# Nanobody design against a DUF3168 domain-containing protein

The target is a DUF3168 domain-containing protein from Bacteroidota.

Target sequence: MALKTSFDTDALLYGILSRSPLKAALSGGIYVGDDRPDDSAAEDVVINTLALTQEYHPQRGVSNVNVYVSDKAVRVGGAEQFVADRVRLRMLTDMAVEELRAAHVTGLALTIESQTVLKAEGVRQHFTNIRVSWNIQG

Starting nanobody, numbered sequentially along the chain: QVQLVETGGGLVQAGGSLRLSCATSGFTVSTAIMGWYRQAPGKERELVASIYPSGTTYYADSVKGRFTISRDNAKNTISLEMNSLKPDDTAVYYCNILAYTDGFIDNWGQGTQVTVSS

Co-folded model of the target and the binder:
Amino acid sequence: MALKTSFDTDALLYGILSRSPLKAALSGGIYVGDDRPDDSAAEDVVINTLALTQEYHPQRGVSNVNVYVSDKAVRVGGAEQFVADRVRLRMLTDMAVEELRAAHVTGLALTIESQTVLKAEGVRQHFTNIRVSWNIQG
Amino acid sequence: QVQLVETGGGLVQAGGSLRLSCATSGFTVSTAIMGWYRQAPGKERELVASIYPSGTTYYADSVKGRFTISRDNAKNTISLEMNSLKPDDTAVYYCNILAYTDGFIDNWGQGTQVTVSS
Repeated sequence: MALKTSFDTDALLYGILSRSPLKAALSGGIYVGDDRPDDSAAEDVVINTLALTQEYHPQRGVSNVNVYVSDKAVRVGGAEQFVADRVRLRMLTDMAVEELRAAHVTGLALTIESQTVLKAEGVRQHFTNIRVSWNIQG
Repeated sequence: QVQLVETGGGLVQAGGSLRLSCATSGFTVSTAIMGWYRQAPGKERELVASIYPSGTTYYADSVKGRFTISRDNAKNTISLEMNSLKPDDTAVYYCNILAYTDGFIDNWGQGTQVTVSS
């Protein structure tokens, strides 16, 4: 089998997530890299392959799946502030993780390495960074 | 082999209720993402509700608050309780596994007809 590229791993993640209830639940869309609209304030998923070995099989790689959710307005000490919507983040993140775990693609394995909730820059959103690793036997 | 059999459809007046059931074999429902779909004549099949292994559920906006998906692990079945039915809910209802696979086989059952009269 020919070696996979980072474009192949991006396309596979897109396929797994776009054909699922997660896609229907999002107020926005699923995007690869910079394809997310710059001004989006919607619930979006962004896929980014960070590295994939290119010498021989087995190939090893890492991708991010970032699930974006708008913040909630709350009052803290009499002032309004914006905090993570942890209920919504958990719901959409759990859907993404379970869809990734349920996927079957011959000759490769996806593993969920970690999750981290981070504040998005420039918008009132938080996102879950889901780090996935690849083992591609060919 | 995976098999799915939908039951519980019928004719009901608007505002009524029905409970659909999906008998499965060849896999364990508690480890699968399961969904209910519907297809009205001349329309594409649409996802109505789903249940994940964790118990997380999803509902299409058109049915939120009226439909409830549930799972019975002992019987290896999923169900769709449909309340406050509207004529727009008229369709053939199907259950299926929701998973990506590069070897996907279209494994739809016969479905069960739901008809809501006004």

All structures and binding outcomes here are computer predictions, and none has been measured.

## Step 1: Y52L + T56E + D102N

The triple mutant ranks far lower than the starting design, which remains the incumbent. It has no reliable pose, so only the old contacts offer clues. In the nanobody's CDR2, Y52 lies against target P21, M95, E98 and E99 and hydrogen-bonds to E99, while T56 just grazes target M91. In CDR3, D102 binds the target loop from H104 to T106 through packing and hydrogen bonds.

Leucine cannot form the tyrosine's hydrogen bond, glutamate brings negative charge toward an already acidic helix, and asparagine removes a charge at the loop. Any of these could contribute.

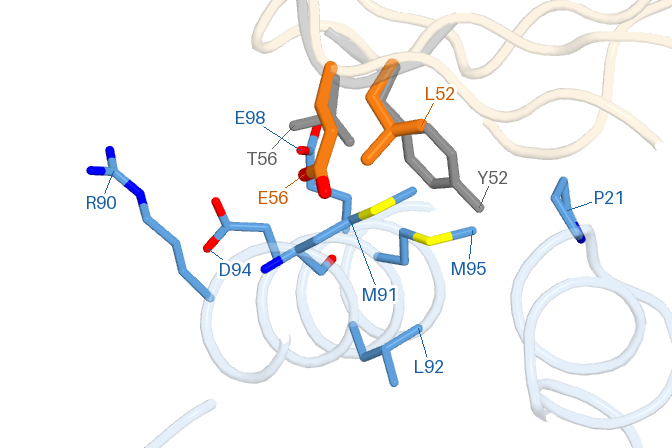
Y52L and T56E laid onto the earlier pose near target P21, M91, M95 and E98, with old side chains in gray, new ones in orange and target residues in blue. Throughout, dashed lines are the polar contacts of just the one model drawn; the description keeps to bonds found in a majority of the models.

## Step 2: T56I

T56I ranks far higher and becomes the incumbent. Where threonine only brushed target M91, isoleucine packs against both M91 and M95. Nearby, the nanobody's P53 gains contact with target E98. Methionines offer a flexible, nonpolar surface, which probably suits a larger hydrocarbon side chain better than a small one bearing a hydroxyl.

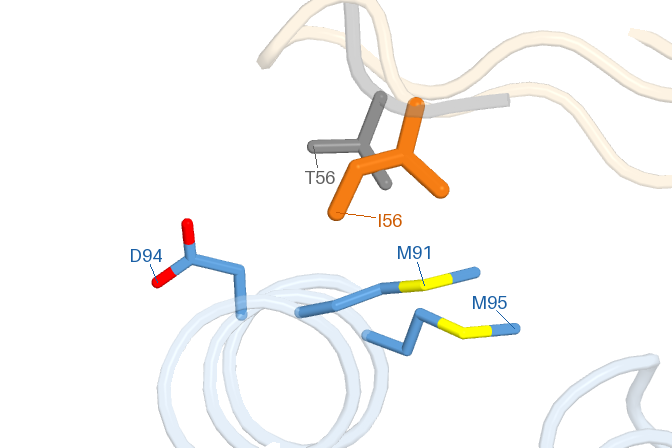
T56I beside target M91, D94 and M95.

## Step 3: Y58F

With Y58F the design ranks higher again, and the mutation is carried forward. In the incumbent, this CDR2 tyrosine rests on target P21 and A24. Phenylalanine keeps those contacts and also reaches A25. The patch is all proline and alanine, and the tyrosine makes no hydrogen bond to the target, so removing its hydroxyl plausibly gives a better nonpolar match.

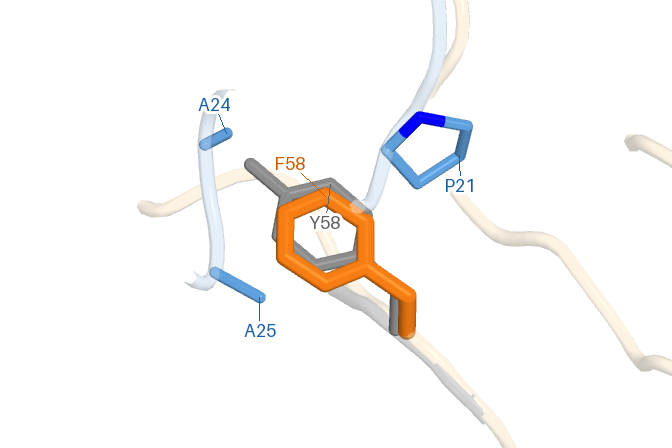
Y58F with target P21, A24 and A25.

## Step 4: L98V

L98V ranks about level with the incumbent and is not adopted. Leucine at this CDR3 position packs against target P21, whereas the shorter valine only skims P21 and A102. Loosening that contact has no clear cost, which suggests that the leucine contributes little to predicted binding.

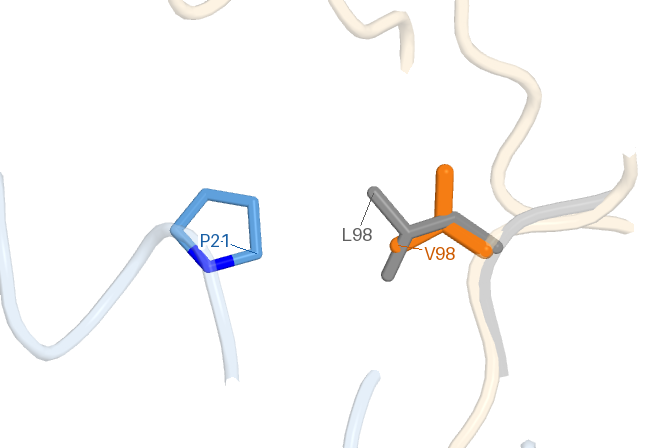
L98V next to target P21.

## Step 5: T101D

The design ranks far lower with T101D, so the incumbent stands. Both side chains make only glancing contact with target H104, and the contacts do not explain the drop. Position 101 lies in CDR3 between Y100 and D102, which both form backbone hydrogen bonds with H104. An extra negative charge next to D102 might disturb that arrangement.

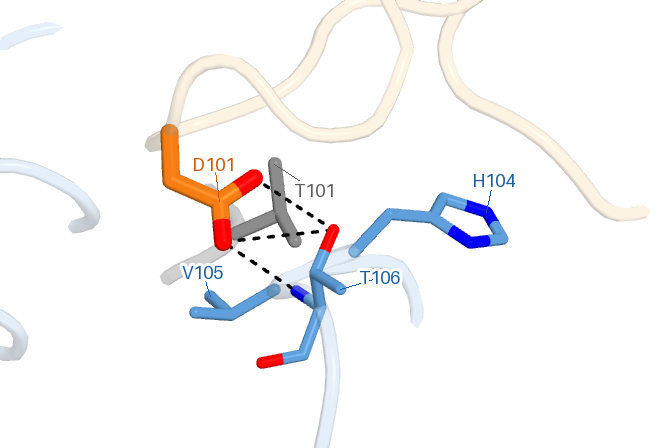
T101D near target H104, V105 and T106, with the old binder laid onto the new pose.

## Step 6: A99V

A99V ranks far lower and is set aside. The CDR3 alanine sits against target A102, but valine, although larger, hardly touches it. One possibility is that the branched side chain fits poorly with the rest of this design and eases the loop away from the target.

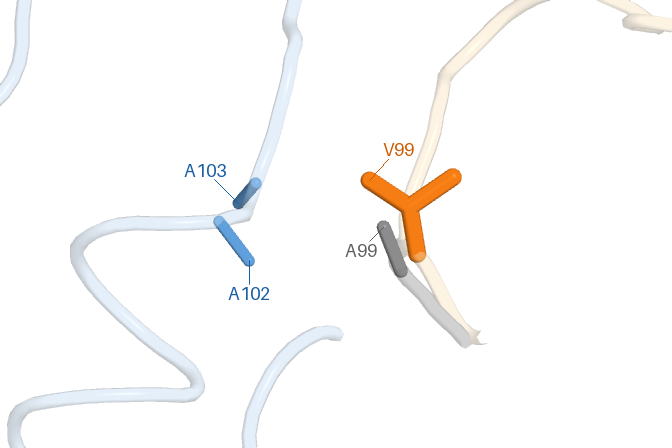
A99V beside target A102 and A103.

## Step 7: Y52L

On its own, Y52L ranks far lower, and the incumbent keeps its tyrosine. No dependable pose is found for the mutant. The tyrosine ring spans target P21, M95, E98 and E99 and hydrogen-bonds to E99. Leucine offers neither a broad flat face nor a hydroxyl, and this step cannot say which loss matters more. The mutation could well account for much of the drop in step 1.

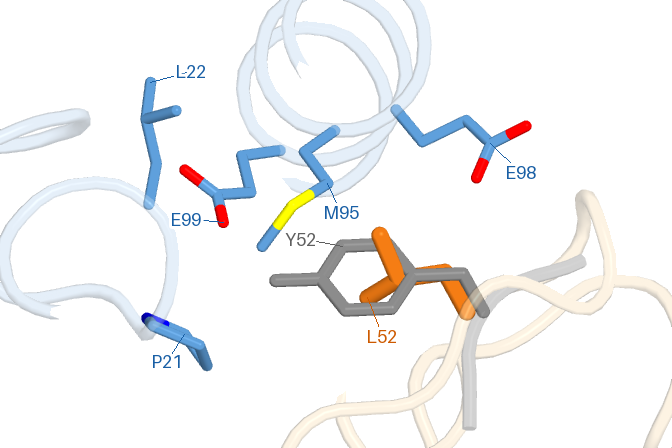
Y52L laid onto the earlier pose among target P21, L22, M95, E98 and E99.

## Step 8: I56F + L98V + A99V

This combination ranks higher, and all three mutations pass into the new incumbent. The pose shifts. Nanobody I56 packed on target M91, D94 and M95, while F56 lies further along the helix on D94, M95 and E98. V98 meets target R19 where leucine met P21, and V99 has only a light touch on target A102.

Elsewhere, nanobody I33 gains target P21 and A102, and framework residue L47 gains A24. In exchange, Y52 leaves target M95, P53 leaves E98, and S54 loses its backbone hydrogen bond to E98.

Alone, L98V was neutral and A99V ranked far lower. The aromatic ring may favor a placement that accommodates the valines, but this step cannot divide the credit.

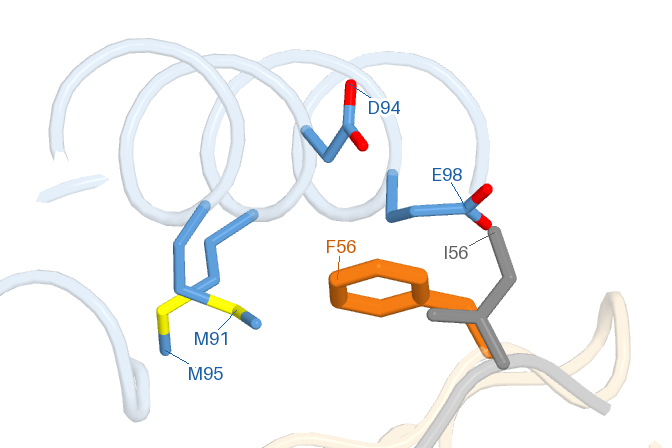
I56F with target M91, D94, M95 and E98, the old binder laid onto the new pose.

## Step 9: S54N

S54N ranks far lower, leaving the incumbent in place. The CDR2 serine hydrogen-bonds to target E98, and the asparagine mutant yields no trustworthy pose. Asparagine can also donate hydrogen bonds, but it is longer and bulkier. The site probably needs a small donor at just the right distance from the glutamate.

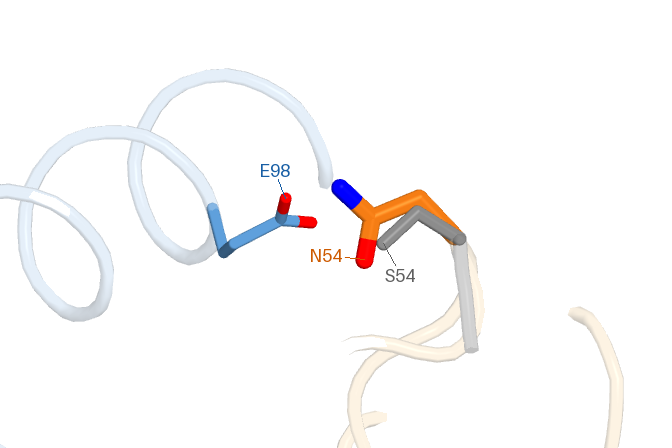
S54N laid onto the earlier pose next to target E98.

## Step 10: F58W

Tryptophan at position 58 ranks far lower than phenylalanine and is dropped. In the shifted pose, nanobody F58 packs against target A25, M91 and M95. W58 touches the same residues, so the contacts alone give no explanation. Its larger ring system may crowd the space, or its polar NH may be ill suited to these nonpolar neighbors.

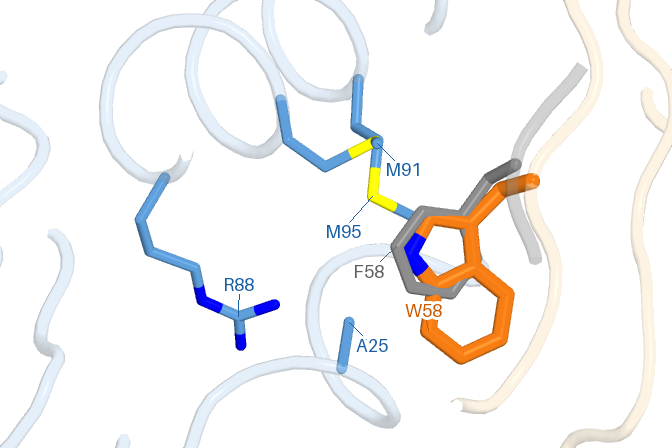
F58W among target A25, R88, M91 and M95.

## Step 11: F56W + V98D + Y100R

Together these mutations rank far lower, and none is kept. The model finds no reliable pose. In the incumbent, F56 covers target D94, M95 and E98, and V98 rests on R19. Y100 packs against target L12, A103 and V105 while pairing its backbone with H104.

Arginine at 100 would put a charge on a nonpolar patch, and tryptophan at 56 needs more room. Aspartate at 98 could in principle pair with target R19, but any such benefit fails to rescue the combination. The individual effects remain unknown.

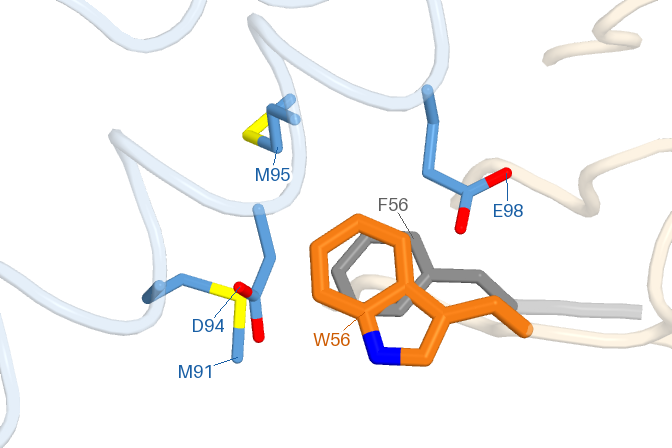
F56W laid onto the earlier pose near target M91, D94, M95 and E98.

## Step 12: I33L + S54P + F58L

The incumbent stays, as this variant ranks far lower. Its pose is too uncertain to read. Leucine changes the shape of CDR1 residue I33, which fits against target P21, E99 and A102. Proline at 54 cannot donate a hydrogen bond to target E98 and constrains the CDR2 backbone. Leucine at 58 removes the ring that lies on target A25, M91 and M95. Each is a plausible cause.

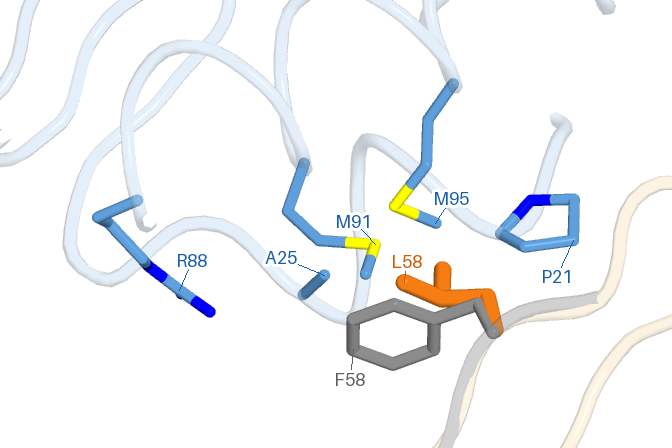
F58L laid onto the earlier pose among target P21, A25, R88, M91 and M95.

## Step 13: Y52T + V98W + D102T

This set ranks far lower and is discarded. Again no pose is well defined. Threonine at 52 has a hydroxyl but is probably too short to replace the tyrosine's bond to target E99 or its packing on P21 and E98. Tryptophan at 98 adds considerable bulk beside target R19. Threonine at 102 may not reproduce the aspartate's hydrogen bonds to target T106. The result agrees with step 7 without isolating position 52.

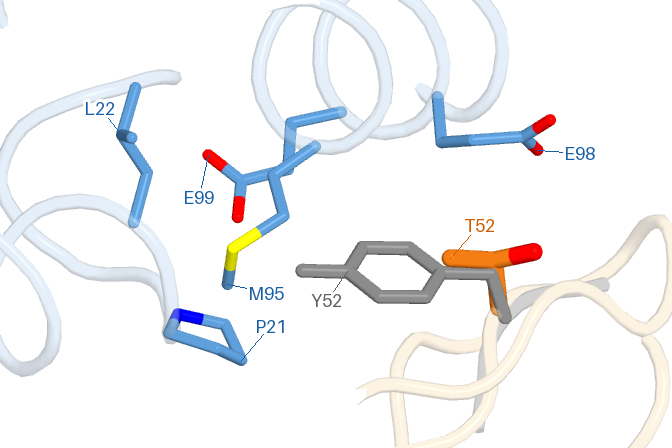
Y52T laid onto the earlier pose with target P21, L22, M95, E98 and E99.

## Step 14: M34V + F56R + D102G

The variant carrying these mutations ranks far lower, and the incumbent is unchanged. There is no credible pose to inspect. CDR1 residue M34 has no lasting target contact, so any effect of valine there is likely to be indirect. Arginine at 56 might seem a match for target D94 and E98, but it gives up the ring that also covers M95. Glycine at 102 removes the side chain facing target V105 and T106 and makes CDR3 more flexible. The drop cannot be pinned on any one of them.

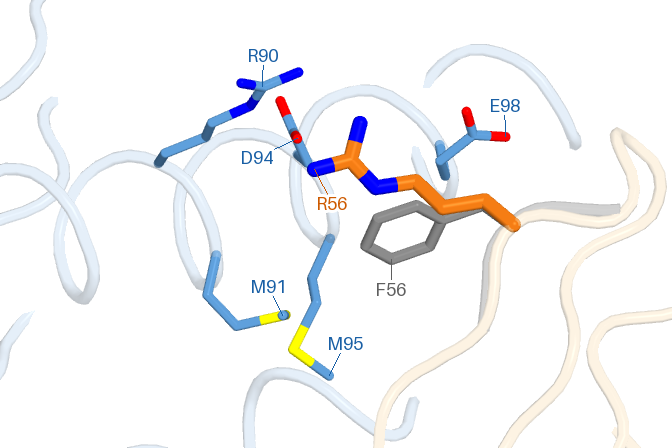
F56R laid onto the earlier pose near target R90, M91, D94, M95 and E98.

## Step 15: D106S

D106S leaves the ranking essentially unchanged and is not carried forward. The CDR3 aspartate forms a salt bridge with target R19, whereas serine makes no steady contact with the target. The bridge therefore seems to add little to predicted affinity. This is common for surface charge pairs, whose partners interact almost as well with water.

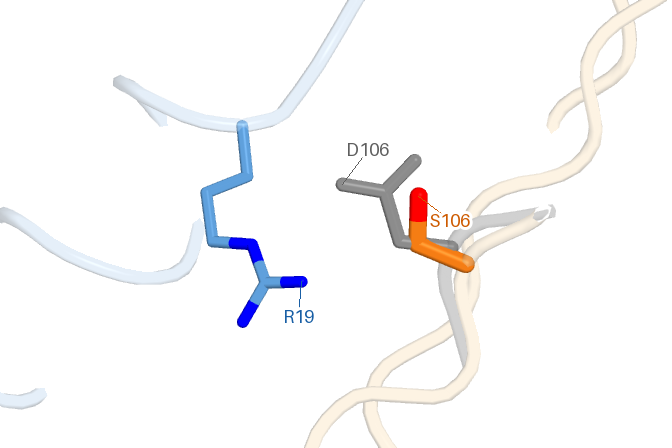
D106S beside target R19.

## Step 16: F56I

Restoring isoleucine at position 56 ranks far lower, so phenylalanine stays. I56 packs on target M91 and M95, losing the ring's contacts with D94 and E98. Parts of the earlier arrangement return: nanobody Y52 regains target M95, S54 regains its backbone hydrogen bond to E98, and F58 regains P21. Meanwhile I33 and S50 lose target P21, and L47 loses A24.

This reversal isolates one mutation from step 8. With V98 and V99 present, the predictions strongly prefer F56, which suggests that the ring supports the shifted pose.

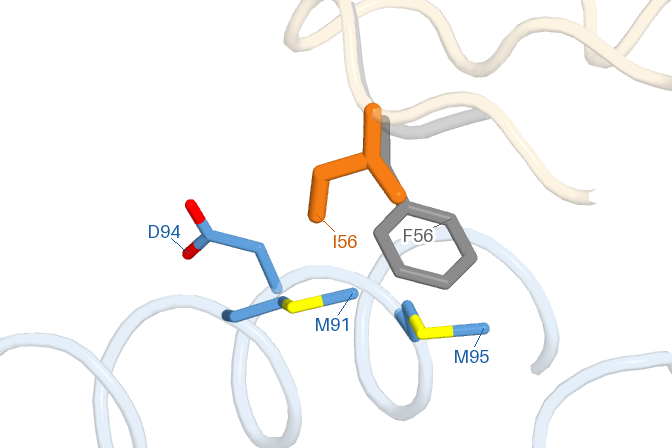
F56I with target M91, D94 and M95, the old binder laid onto the new pose.

## The final design

The best design overall comes from step 8 and differs from the start by T56F + Y58F + L98V + A99V. It ranks far higher than the starting nanobody, and its interface is modelled with confidence.

Final sequence: QVQLVETGGGLVQAGGSLRLSCATSGFTVSTAIMGWYRQAPGKERELVASIYPSGFTFYADSVKGRFTISRDNAKNTISLEMNSLKPDDTAVYYCNIVVYTDGFIDNWGQGTQVTVSS

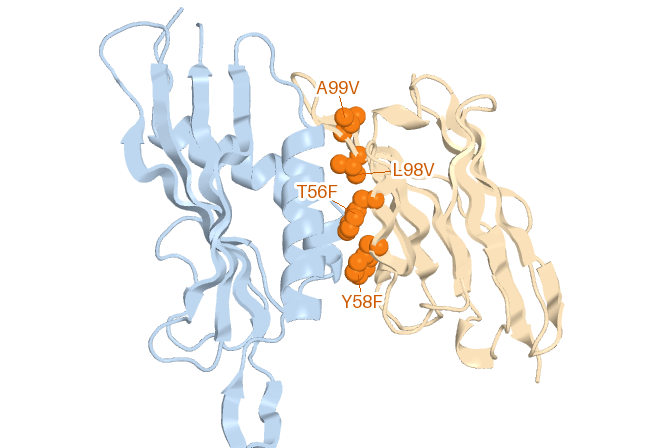
The whole final complex, with the target in pale blue, the nanobody in pale orange and side chains that differ from the start as orange spheres.

## What this target wants from a binder

The predictions favor an aromatic CDR2 against the target helix running through M91, D94, M95, E98 and E99. That means tyrosine at nanobody position 52 to pack and hydrogen-bond with E99, serine at 54 to bond with E98, and phenylalanines at 56 and 58 to cover the methionine patch. Nanobody I33, L47 and S50 add packing around target P21.

In CDR3, the favored design pairs the backbones of Y100 and D102 with target H104. Y100 also covers a nonpolar patch, D102 hydrogen-bonds to target T106, and F104 rests on target G15, I16 and R19. None of these three was mutated alone, so their importance is inferred mainly from the modelled contacts. Position 98 accepts leucine or valine, and the salt bridge from nanobody D106 appears dispensable.

The predictions disfavor leucine at 52, asparagine at 54, tryptophan at 58 and aspartate at 101. They also argue against valine at 99 when position 56 is isoleucine, so those two positions are best chosen together.